An antibody Fv against bacterial GidA, one round at a time

The arginine that ends the target chain stood out at this site, offering a charged side chain and an accessible backbone just past a helix. The target was a segment of the bacterial tRNA modification enzyme GidA. Computation alone supplied the structures and the direction of every binding change; no experiment checked them.

Target: MVENQIKYEGYIKRQLEEIEKYRRNEDTALPSDMDYDSIKALSSEVIQKLSDHRPETIGQASRLQGVTPASISILLVYLKTYKR

Starting Fv: VH: QVQLPESGPRLVKPSETLSLTCSVSGESISKKNYRWTWIRQHPGKGLEWIGNILASGSTNYSPSLKTRLTISIDTSKNQFYLRLNSATAADTAVYYCARRGALIPPNSNSGSDEDVWGQGTTVTVSS VL: DIVMTQSPLSLPVTPGEPASISCRSSQSLLDADGINFLDWYLQKPGQSPQLLIYLASNRFSGVPDRFSGSGSGTYFTLKISRVEAEDVGVYYCMQDFQSPRTFGQGTKVEIK

Structure prediction before any mutation:
């Protein structure tokens, strides 16, 4: 019971942090000419989806089918590396 | 293999312009969205970031050098350049060019070739 | 500018022993999404710098697992679990958080 409670609380904490990340970045801009092919960490499927749809924001990108939380994290690191 | 040889005059007189070329071989300079970077190392001292240019021509300069500094790129020649006006003895250093990508926490394809440096070229500013 | 301060600046080591280098930044390198923009480089004698550790704790391709990085925010550590003769050189931390990108002063590791 106590071990299950701690595991469950850890899961909830991670879910809340993920939700906050998405809310914080909902309107973070994606350049219209972004070269998704250059981001090697992204899968070919995700690269194709992003290149075809050209979402304007991280929020829009996150709602595309097949674009995972891991893909969004990759995009955020990429943007921060070049933005600052 | 990607290589980044630096070239240019090894001796520059004070008040003249320090000019260097980084020649990129093994890939197109516009192939991916990399930071084409200049870094220098003063004699017996550490590393100093000078600035970088993207294939788009967008630049980012060290504020301490910005007023004297131009970094440019010529994608047709597969080269990028450093110009530092009004050279002084304080500009004596080994100059490196580097290709620096975004470094992303590991998966099978990330990080393996995102950081590549030239061999460096020594520039002395002296009368 | 973010000032990067390394300690020690000189680190004589005996082969086979562990080594540890610290790096402090004048500002946090931790972004809102939990990423530390701190890299470690090694410059071996006569060579250009080589990336060892990126984003505080990730080993770059080809870097032996005796190298590890840790820390967050303003304090970071590079550790070598068992120093080998080939590990001599000058180690630099660098922040990739914002411009201008800045390096620590370097830590010279040499055999006693």
């Amino acid at each position: 019971m106590v071990e299950n409670q701690i595991k469950y609380e850890g899961y909830i904490k991670r879910q809340l942090e993920e939700i906050e990340k998405y809310r914080r970045n909902e309107d973070t801009a994606l350049p219209s000419d972004m070269d998704y092919d250059s981001i090697k960490a992204l899968s070919s499927e995700v690269i194709q989806k992003l290149s075809d749809h050209r979402p304007e924001t991280i929020g829009q990108a996150s709602r595309l089918q097949g674009v995972t939380p891991a893909s969004i994290s990759i995009l955020l690191v990429y943007l921060k590396t070049y933005k600052r | 293999q990607v290589q980044l040889p630096e070239s240019g005059p090894r001796l520059v007189k004070p008040s003249e312009t320090l000019s260097l070329t980084c020649s990129v071989s093994g890939e197109s300079i516009s192939k991916k969205n990399y930071r084409w970077t200049w870094i220098r190392q003063h004699p017996g001292k550490g590393l100093e970031w000078i600035g970088n240019i993207l294939a788009s021509g967008s630049t980012n300069y060290s504020p301490s050098l910005k007023t004297r500094l131009t970094i440019s790129i010529d994608t047709s020649k597969n080269q990028f350049y450093l110009r530092l006006n009004s050279a002084t003895a304080a500009d004596t250093a080994v100059y490196y060019c580097a290709r620096r990508g975004a470094l992303i926490p590991p998966n099978s394809n990330s990080g393996s070739d995102e950081d590549v440096w030239g061999q460096g070229t020594t520039v002395t500013v002296s009368s | 500018d973010i000032v990067m301060t390394q300690s020690p600046l000189s680190l004589p080591v005996t082969p086979g022993e562990p080594a540890s280098i610290s790096c402090r930044s004048s500002q946090s390198l931790l972004d809102a999404d939990g990423i530390n923009f701190l890299d470690w480089y090694l410059q071996k004698p006569g060579q250009s710098p080589q990336l060892l550790i990126y984003l505080a704790s990730n080993r770059f391709s080809g870097v032996p697992d005796r190298f590890s990085g840790s820390g967050s925010g303003t304090y970071f550590t590079l550790k070598i679990s068992r120093v080998e003769a080939e590990d001599v050189g000058v180690y630099y931390c660098m922040q990739d958080f914002q411009s201008p990108r800045t390096f620590g002063q370097g830590t010279k590791v040499e055999i006693k």

H: and L: mark the antibody's heavy and light chains, each numbered sequentially; unprefixed residues are the target's. Initially, CDR-H3 lay against I74, Y78, T81 and Y82, CDR-L1 faced K21, R24 and K80, and CDR-L3 met R84. Each round was built on, and compared with, the current lead.

Round 1. H:Y34D, H:N60Y, H:A102Y and L:F97Y together were predicted to be damaging. H:A102 had nestled against Y78, T81 and Y82, where tyrosine may have been too bulky. The variant could not be placed reliably, and no single substitution could be blamed.

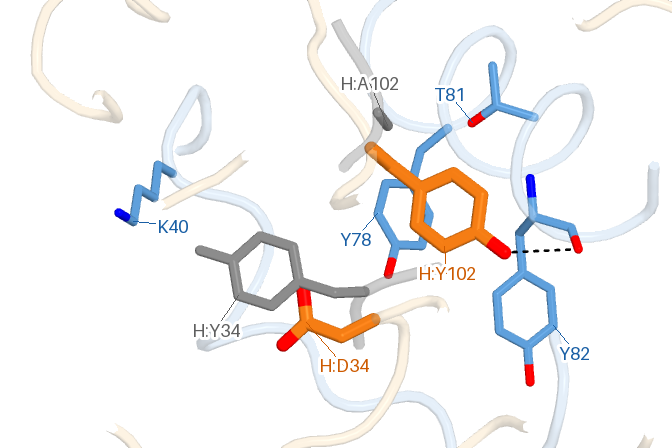
H:A102Y and H:Y34D near K40, Y78, T81 and Y82, with old side chains gray, new ones orange and target residues blue. In every panel, a dashed line is a polar contact in that particular model; the discussion ignores those that don't recur across predictions.

Round 2. H:A102F with H:N107D underperformed in silico. H:N107 had only grazed A41 and I74, so crowding at the more engaged H:102 seemed likelier, although no dependable model emerged to show it.

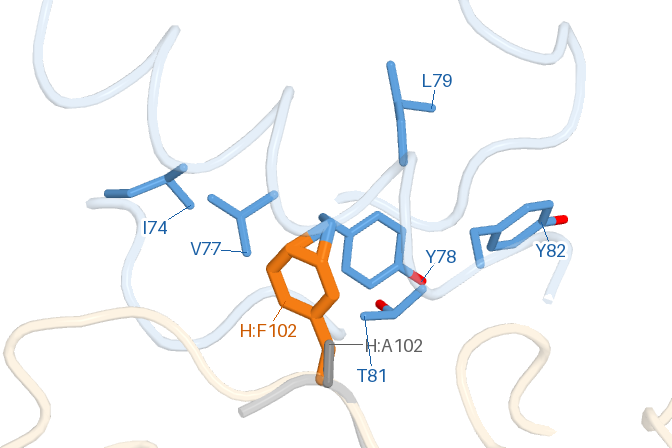
H:A102F beside Y78, T81 and Y82.

Round 3. H:P106Y and L:D96M were expected to help and became the current lead. The tyrosine rested on I74, where proline had made no lasting contact. The methionine lay against R84, whereas aspartate had merely brushed T81. H:R35 also gained hydrogen bonds to the Y82 and K83 backbone, while H:L54 left Y82. Added packing could explain the shared gain.

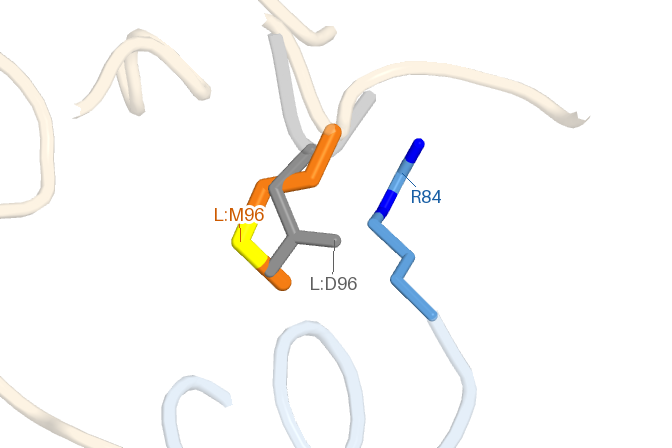
L:D96M beside R84, with the old binder laid onto the new pose.

Round 4. L:D31L alone was predicted to be severely damaging. The aspartate had formed a salt bridge with K80, which leucine cannot do. The binding mode became uncertain, suggesting that this charge pair helped anchor CDR-L1.

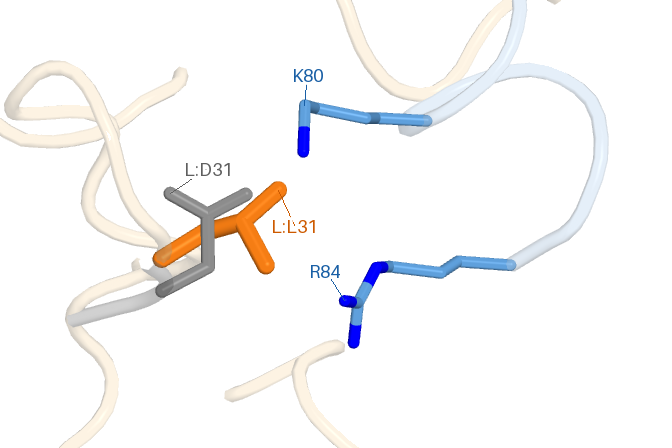
L:D31L near K80 and R84, overlaid on the earlier pose.

Round 5. H:R35G plus H:A102L underperformed badly in silico, leaving no trustworthy complex. Glycine removed the side chain that had hydrogen-bonded to the backbone of Y82, K83 and R84, while leucine added branched bulk beside Y78. Either could have been responsible.

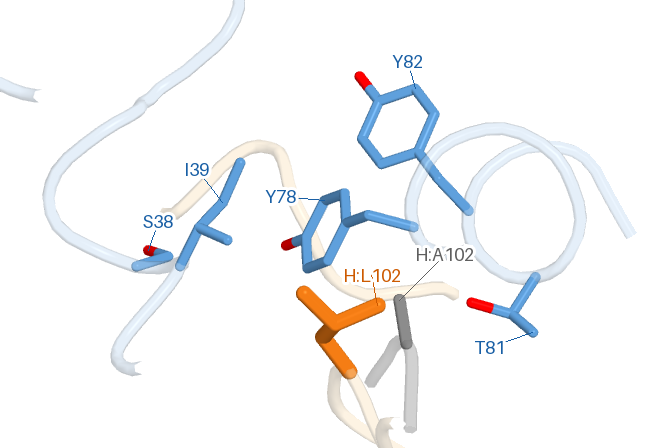
H:A102L near Y78, T81 and Y82, overlaid on the earlier pose.

Round 6. The pair H:A102F and L:F37Y was expected to hurt. L:F37 had lain against K80, T81 and R84, possibly leaving little room for a hydroxyl. The new contacts were unresolved, but every variant with a ring as large as phenylalanine at H:102 had fallen behind.

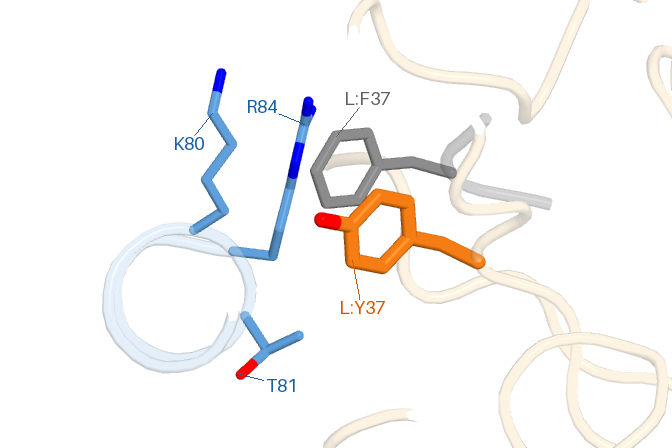
L:F37Y beside K80, T81 and R84.

Round 7. Combining H:L103P, H:Y106H, L:D33T and L:Q98Y was predicted to be highly damaging. The clearest chemical loss was L:D33, whose salt bridges to R24 and K80 threonine could not reproduce. With four changes and no settled placement, that remained a suspicion.

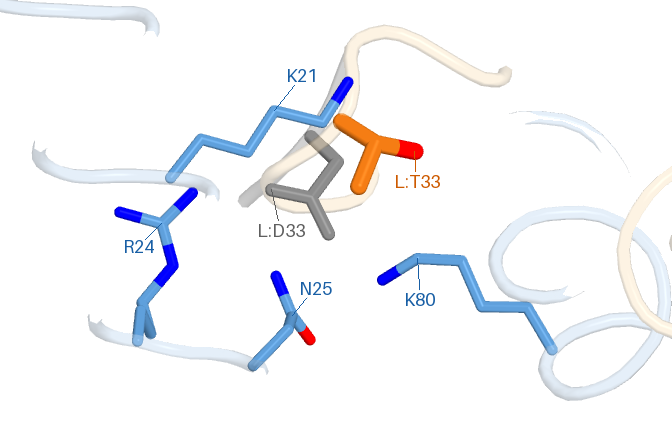
L:D33T near K21, R24, N25 and K80, overlaid on the earlier pose.

Round 8. H:R35K with L:F37I was expected to hurt considerably. Lysine kept the charge but lacked arginine's broad guanidinium group, which can bond to several backbone carbonyls at once. Isoleucine removed the flat ring against K80, T81 and R84. Both were plausible causes, and the modelling gave no firm arrangement.

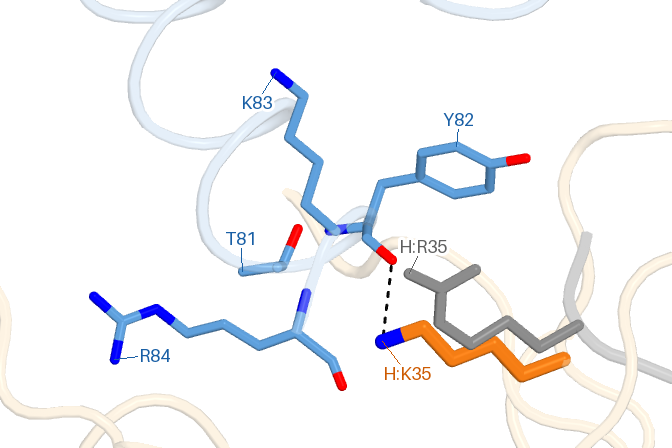
H:R35K beside Y82, K83 and R84.

Round 9. A variant carrying H:K32R, H:N33Y, H:L103S and L:F37Q underperformed by a wide margin in silico. H:K32 had paired with target D33, and H:N33 had hydrogen-bonded to Y78 and the D35 backbone. Larger residues there, or losing the L:F37 ring, may explain why it found no convincing fit.

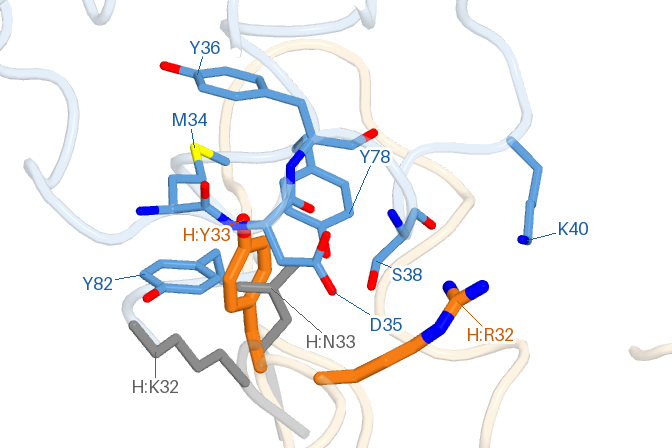
H:N33Y and H:K32R near D35, S38, Y78 and Y82, overlaid on the earlier pose.

Round 10. H:A102P was predicted to be advantageous and was carried forward. Proline kept alanine's contacts with Y78, T81 and Y82, and neighbouring H:L103 gained a backbone hydrogen bond to T81. The compact ring probably steadied the loop without the bulk of tyrosine, phenylalanine or leucine.

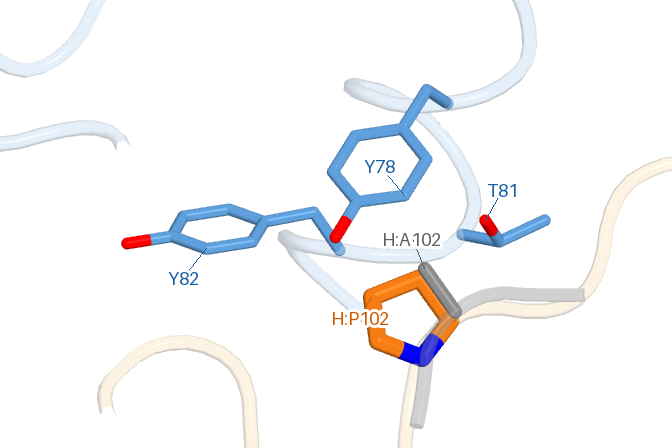
H:A102P against Y78, T81 and Y82.

Round 11. L:I35T and L:F37M together were expected to hurt substantially. The original residues had covered V77, K80, T81 and R84 between them. Thinning that hydrophobic cover may have loosened the light chain's hold, though the variant's position was too uncertain to tell.

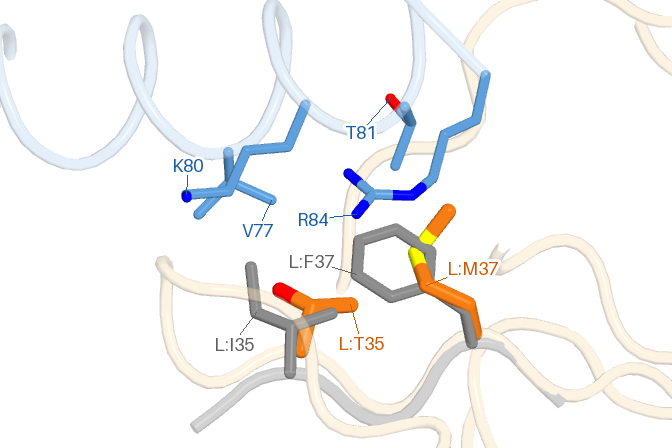
L:F37M and L:I35T near V77, K80, T81 and R84, overlaid on the earlier pose.

Round 12. On its own, L:D33Y underperformed sharply in silico and yielded no reliable model. Tyrosine could not replace the salt bridges to R24 and K80. Since the smaller threonine had also appeared in a losing variant, lost charge was a simpler explanation than bulk alone.

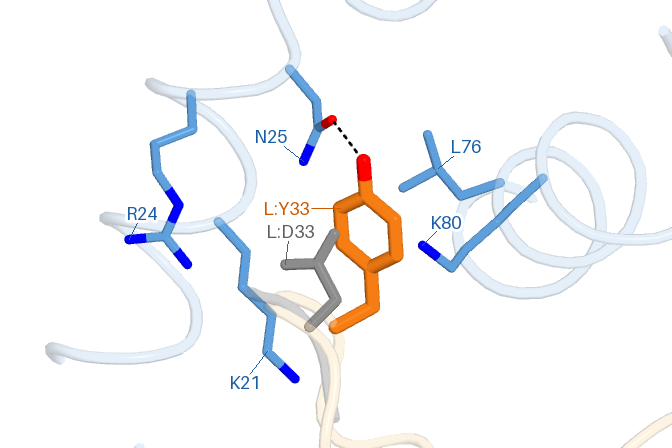
L:D33Y among K21, R24, N25 and K80.

Round 13. H:N33Q with H:I104T outperformed the current lead in silico and replaced it. Glutamine stayed against Y82 but gave up asparagine's hydrogen bond to Y78. Threonine touched I74 and Y78, where isoleucine had touched V77 and Y78, and L:D33 gained a hydrogen bond to N25. These mixed changes did not clearly explain the gain.

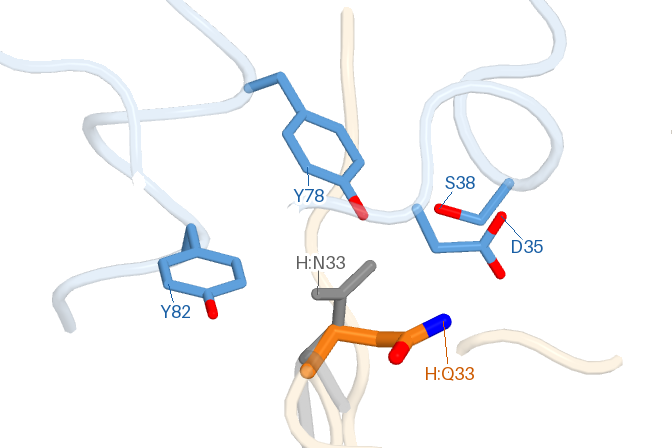
H:N33Q near D35, S38, Y78 and Y82.

Round 14. H:L103P and L:R101Q were predicted to be very damaging, with no credible complex. Proline may have disturbed the backbone hydrogen bond from H:103 to T81, and the shorter glutamine may have missed the R84 backbone that L:R101 had reached.

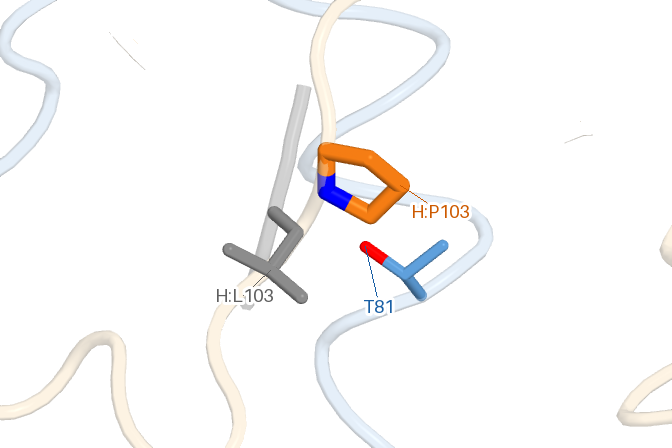
H:L103P beside T81.

Round 15. H:P105L, H:Y106P, H:N109S and L:F97E were expected to help, and all were kept. Glutamate preserved the backbone hydrogen bond to R84 and added a salt bridge, an appealing but unisolated explanation. Leucine stayed on V77, while H:106 and H:109 had no persistent contact before or after. H:T104 gained a hydrogen bond to the I74 backbone, and H:Q33 one to S38.

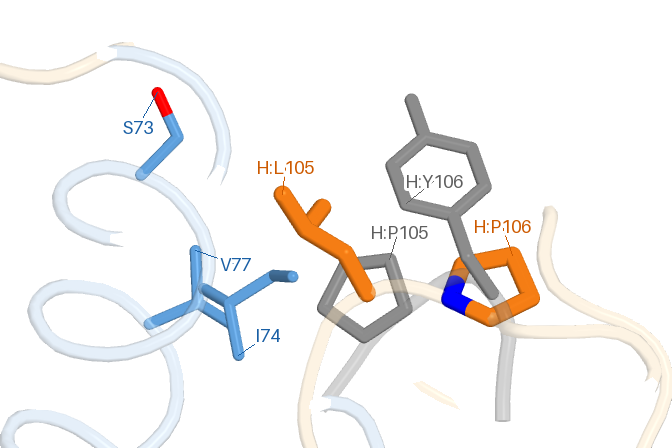
H:P105L and H:Y106P near S73, I74 and V77.

Round 16. H:R35S plus H:T104V was predicted to be strongly damaging. Serine only skimmed R84, losing arginine's hydrogen bonds to the Y82, K83 and R84 backbone. Valine still touched I74 and V77 but, lacking a hydroxyl, made neither of threonine's bonds to the I74 and Y78 backbone. H:P102 also lost T81 and Y82. A few new contacts elsewhere apparently did not compensate.

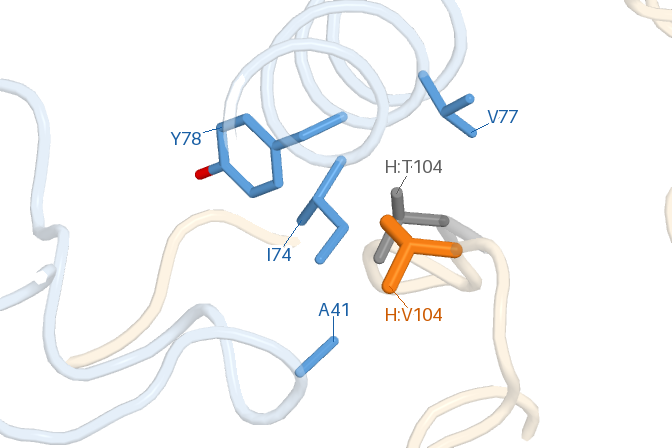
H:T104V near I74, V77 and Y78.

Round 17. H:L105D with L:R101N was expected to hurt greatly. Aspartate, poorly suited to a hydrophobic patch, left V77 and just grazed A41. Asparagine lost the hydrogen bond to the R84 backbone, and H:T104 lost its bonds to I74 and Y78. The two substitutions' effects could not be separated.

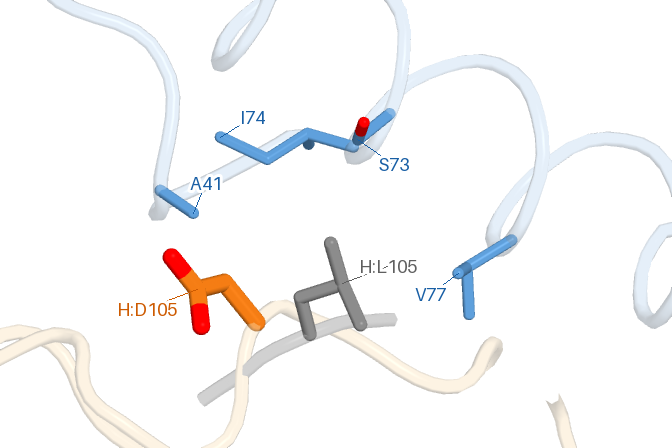
H:L105D near A41, I74 and V77.

Round 18. H:R35D alone underperformed heavily in silico. Aspartate made only glancing contact with R84 and none of arginine's hydrogen bonds, despite the nearby positive charges. Together with the glycine, lysine and serine variants, this suggested that the position needed arginine's reach and multiple donors.

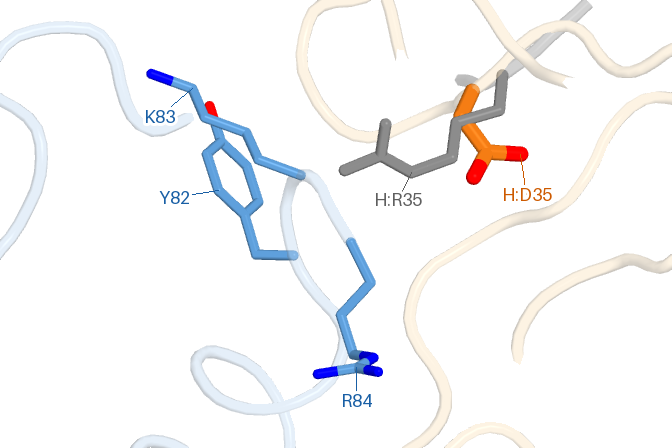
H:R35D near Y82, K83 and R84.

The best design came from round 15. It had a confidently modelled interface and was predicted to bind far better than the start. It carried H:N33Q, H:A102P, H:I104T, H:P105L, H:N109S, L:D96M and L:F97E, with H:106 back to proline.

Final Fv: VH: QVQLPESGPRLVKPSETLSLTCSVSGESISKKQYRWTWIRQHPGKGLEWIGNILASGSTNYSPSLKTRLTISIDTSKNQFYLRLNSATAADTAVYYCARRGPLTLPNSSSGSDEDVWGQGTTVTVSS VL: DIVMTQSPLSLPVTPGEPASISCRSSQSLLDADGINFLDWYLQKPGQSPQLLIYLASNRFSGVPDRFSGSGSGTYFTLKISRVEAEDVGVYYCMQMEQSPRTFGQGTKVEIK

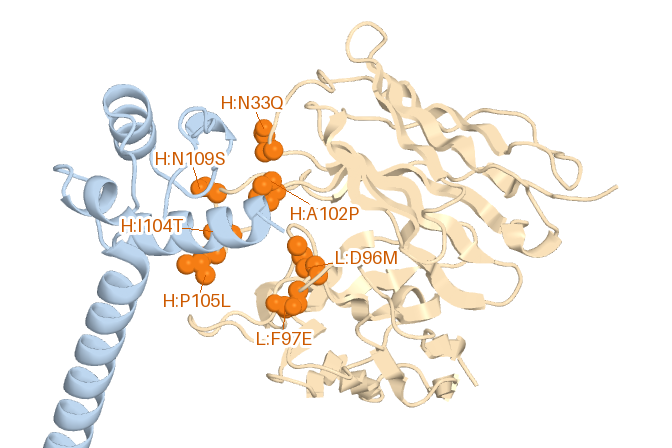
The final complex, with the target pale blue, the binder pale orange and side chains that differ from the start as orange spheres.

For this target, the predictions favored arginine at H:35 to grip the backbone from Y82 to R84, aspartates at L:31 and L:33 to meet K80 and R24, and a compact proline at H:102 against Y78, T81 and Y82. Single substitutions supported each of these.

With evidence only from combined changes, they also favored arginine at L:101 and glutamate at L:97 around R84, phenylalanine at L:37 and isoleucine at L:35 over K80, threonine at H:104 for the helix backbone, and a hydrophobic residue at H:105 on V77. They argued against bulk at H:102, proline at H:103, removing either CDR-L1 salt bridge partner, and shortening the arginines that held the target's tail.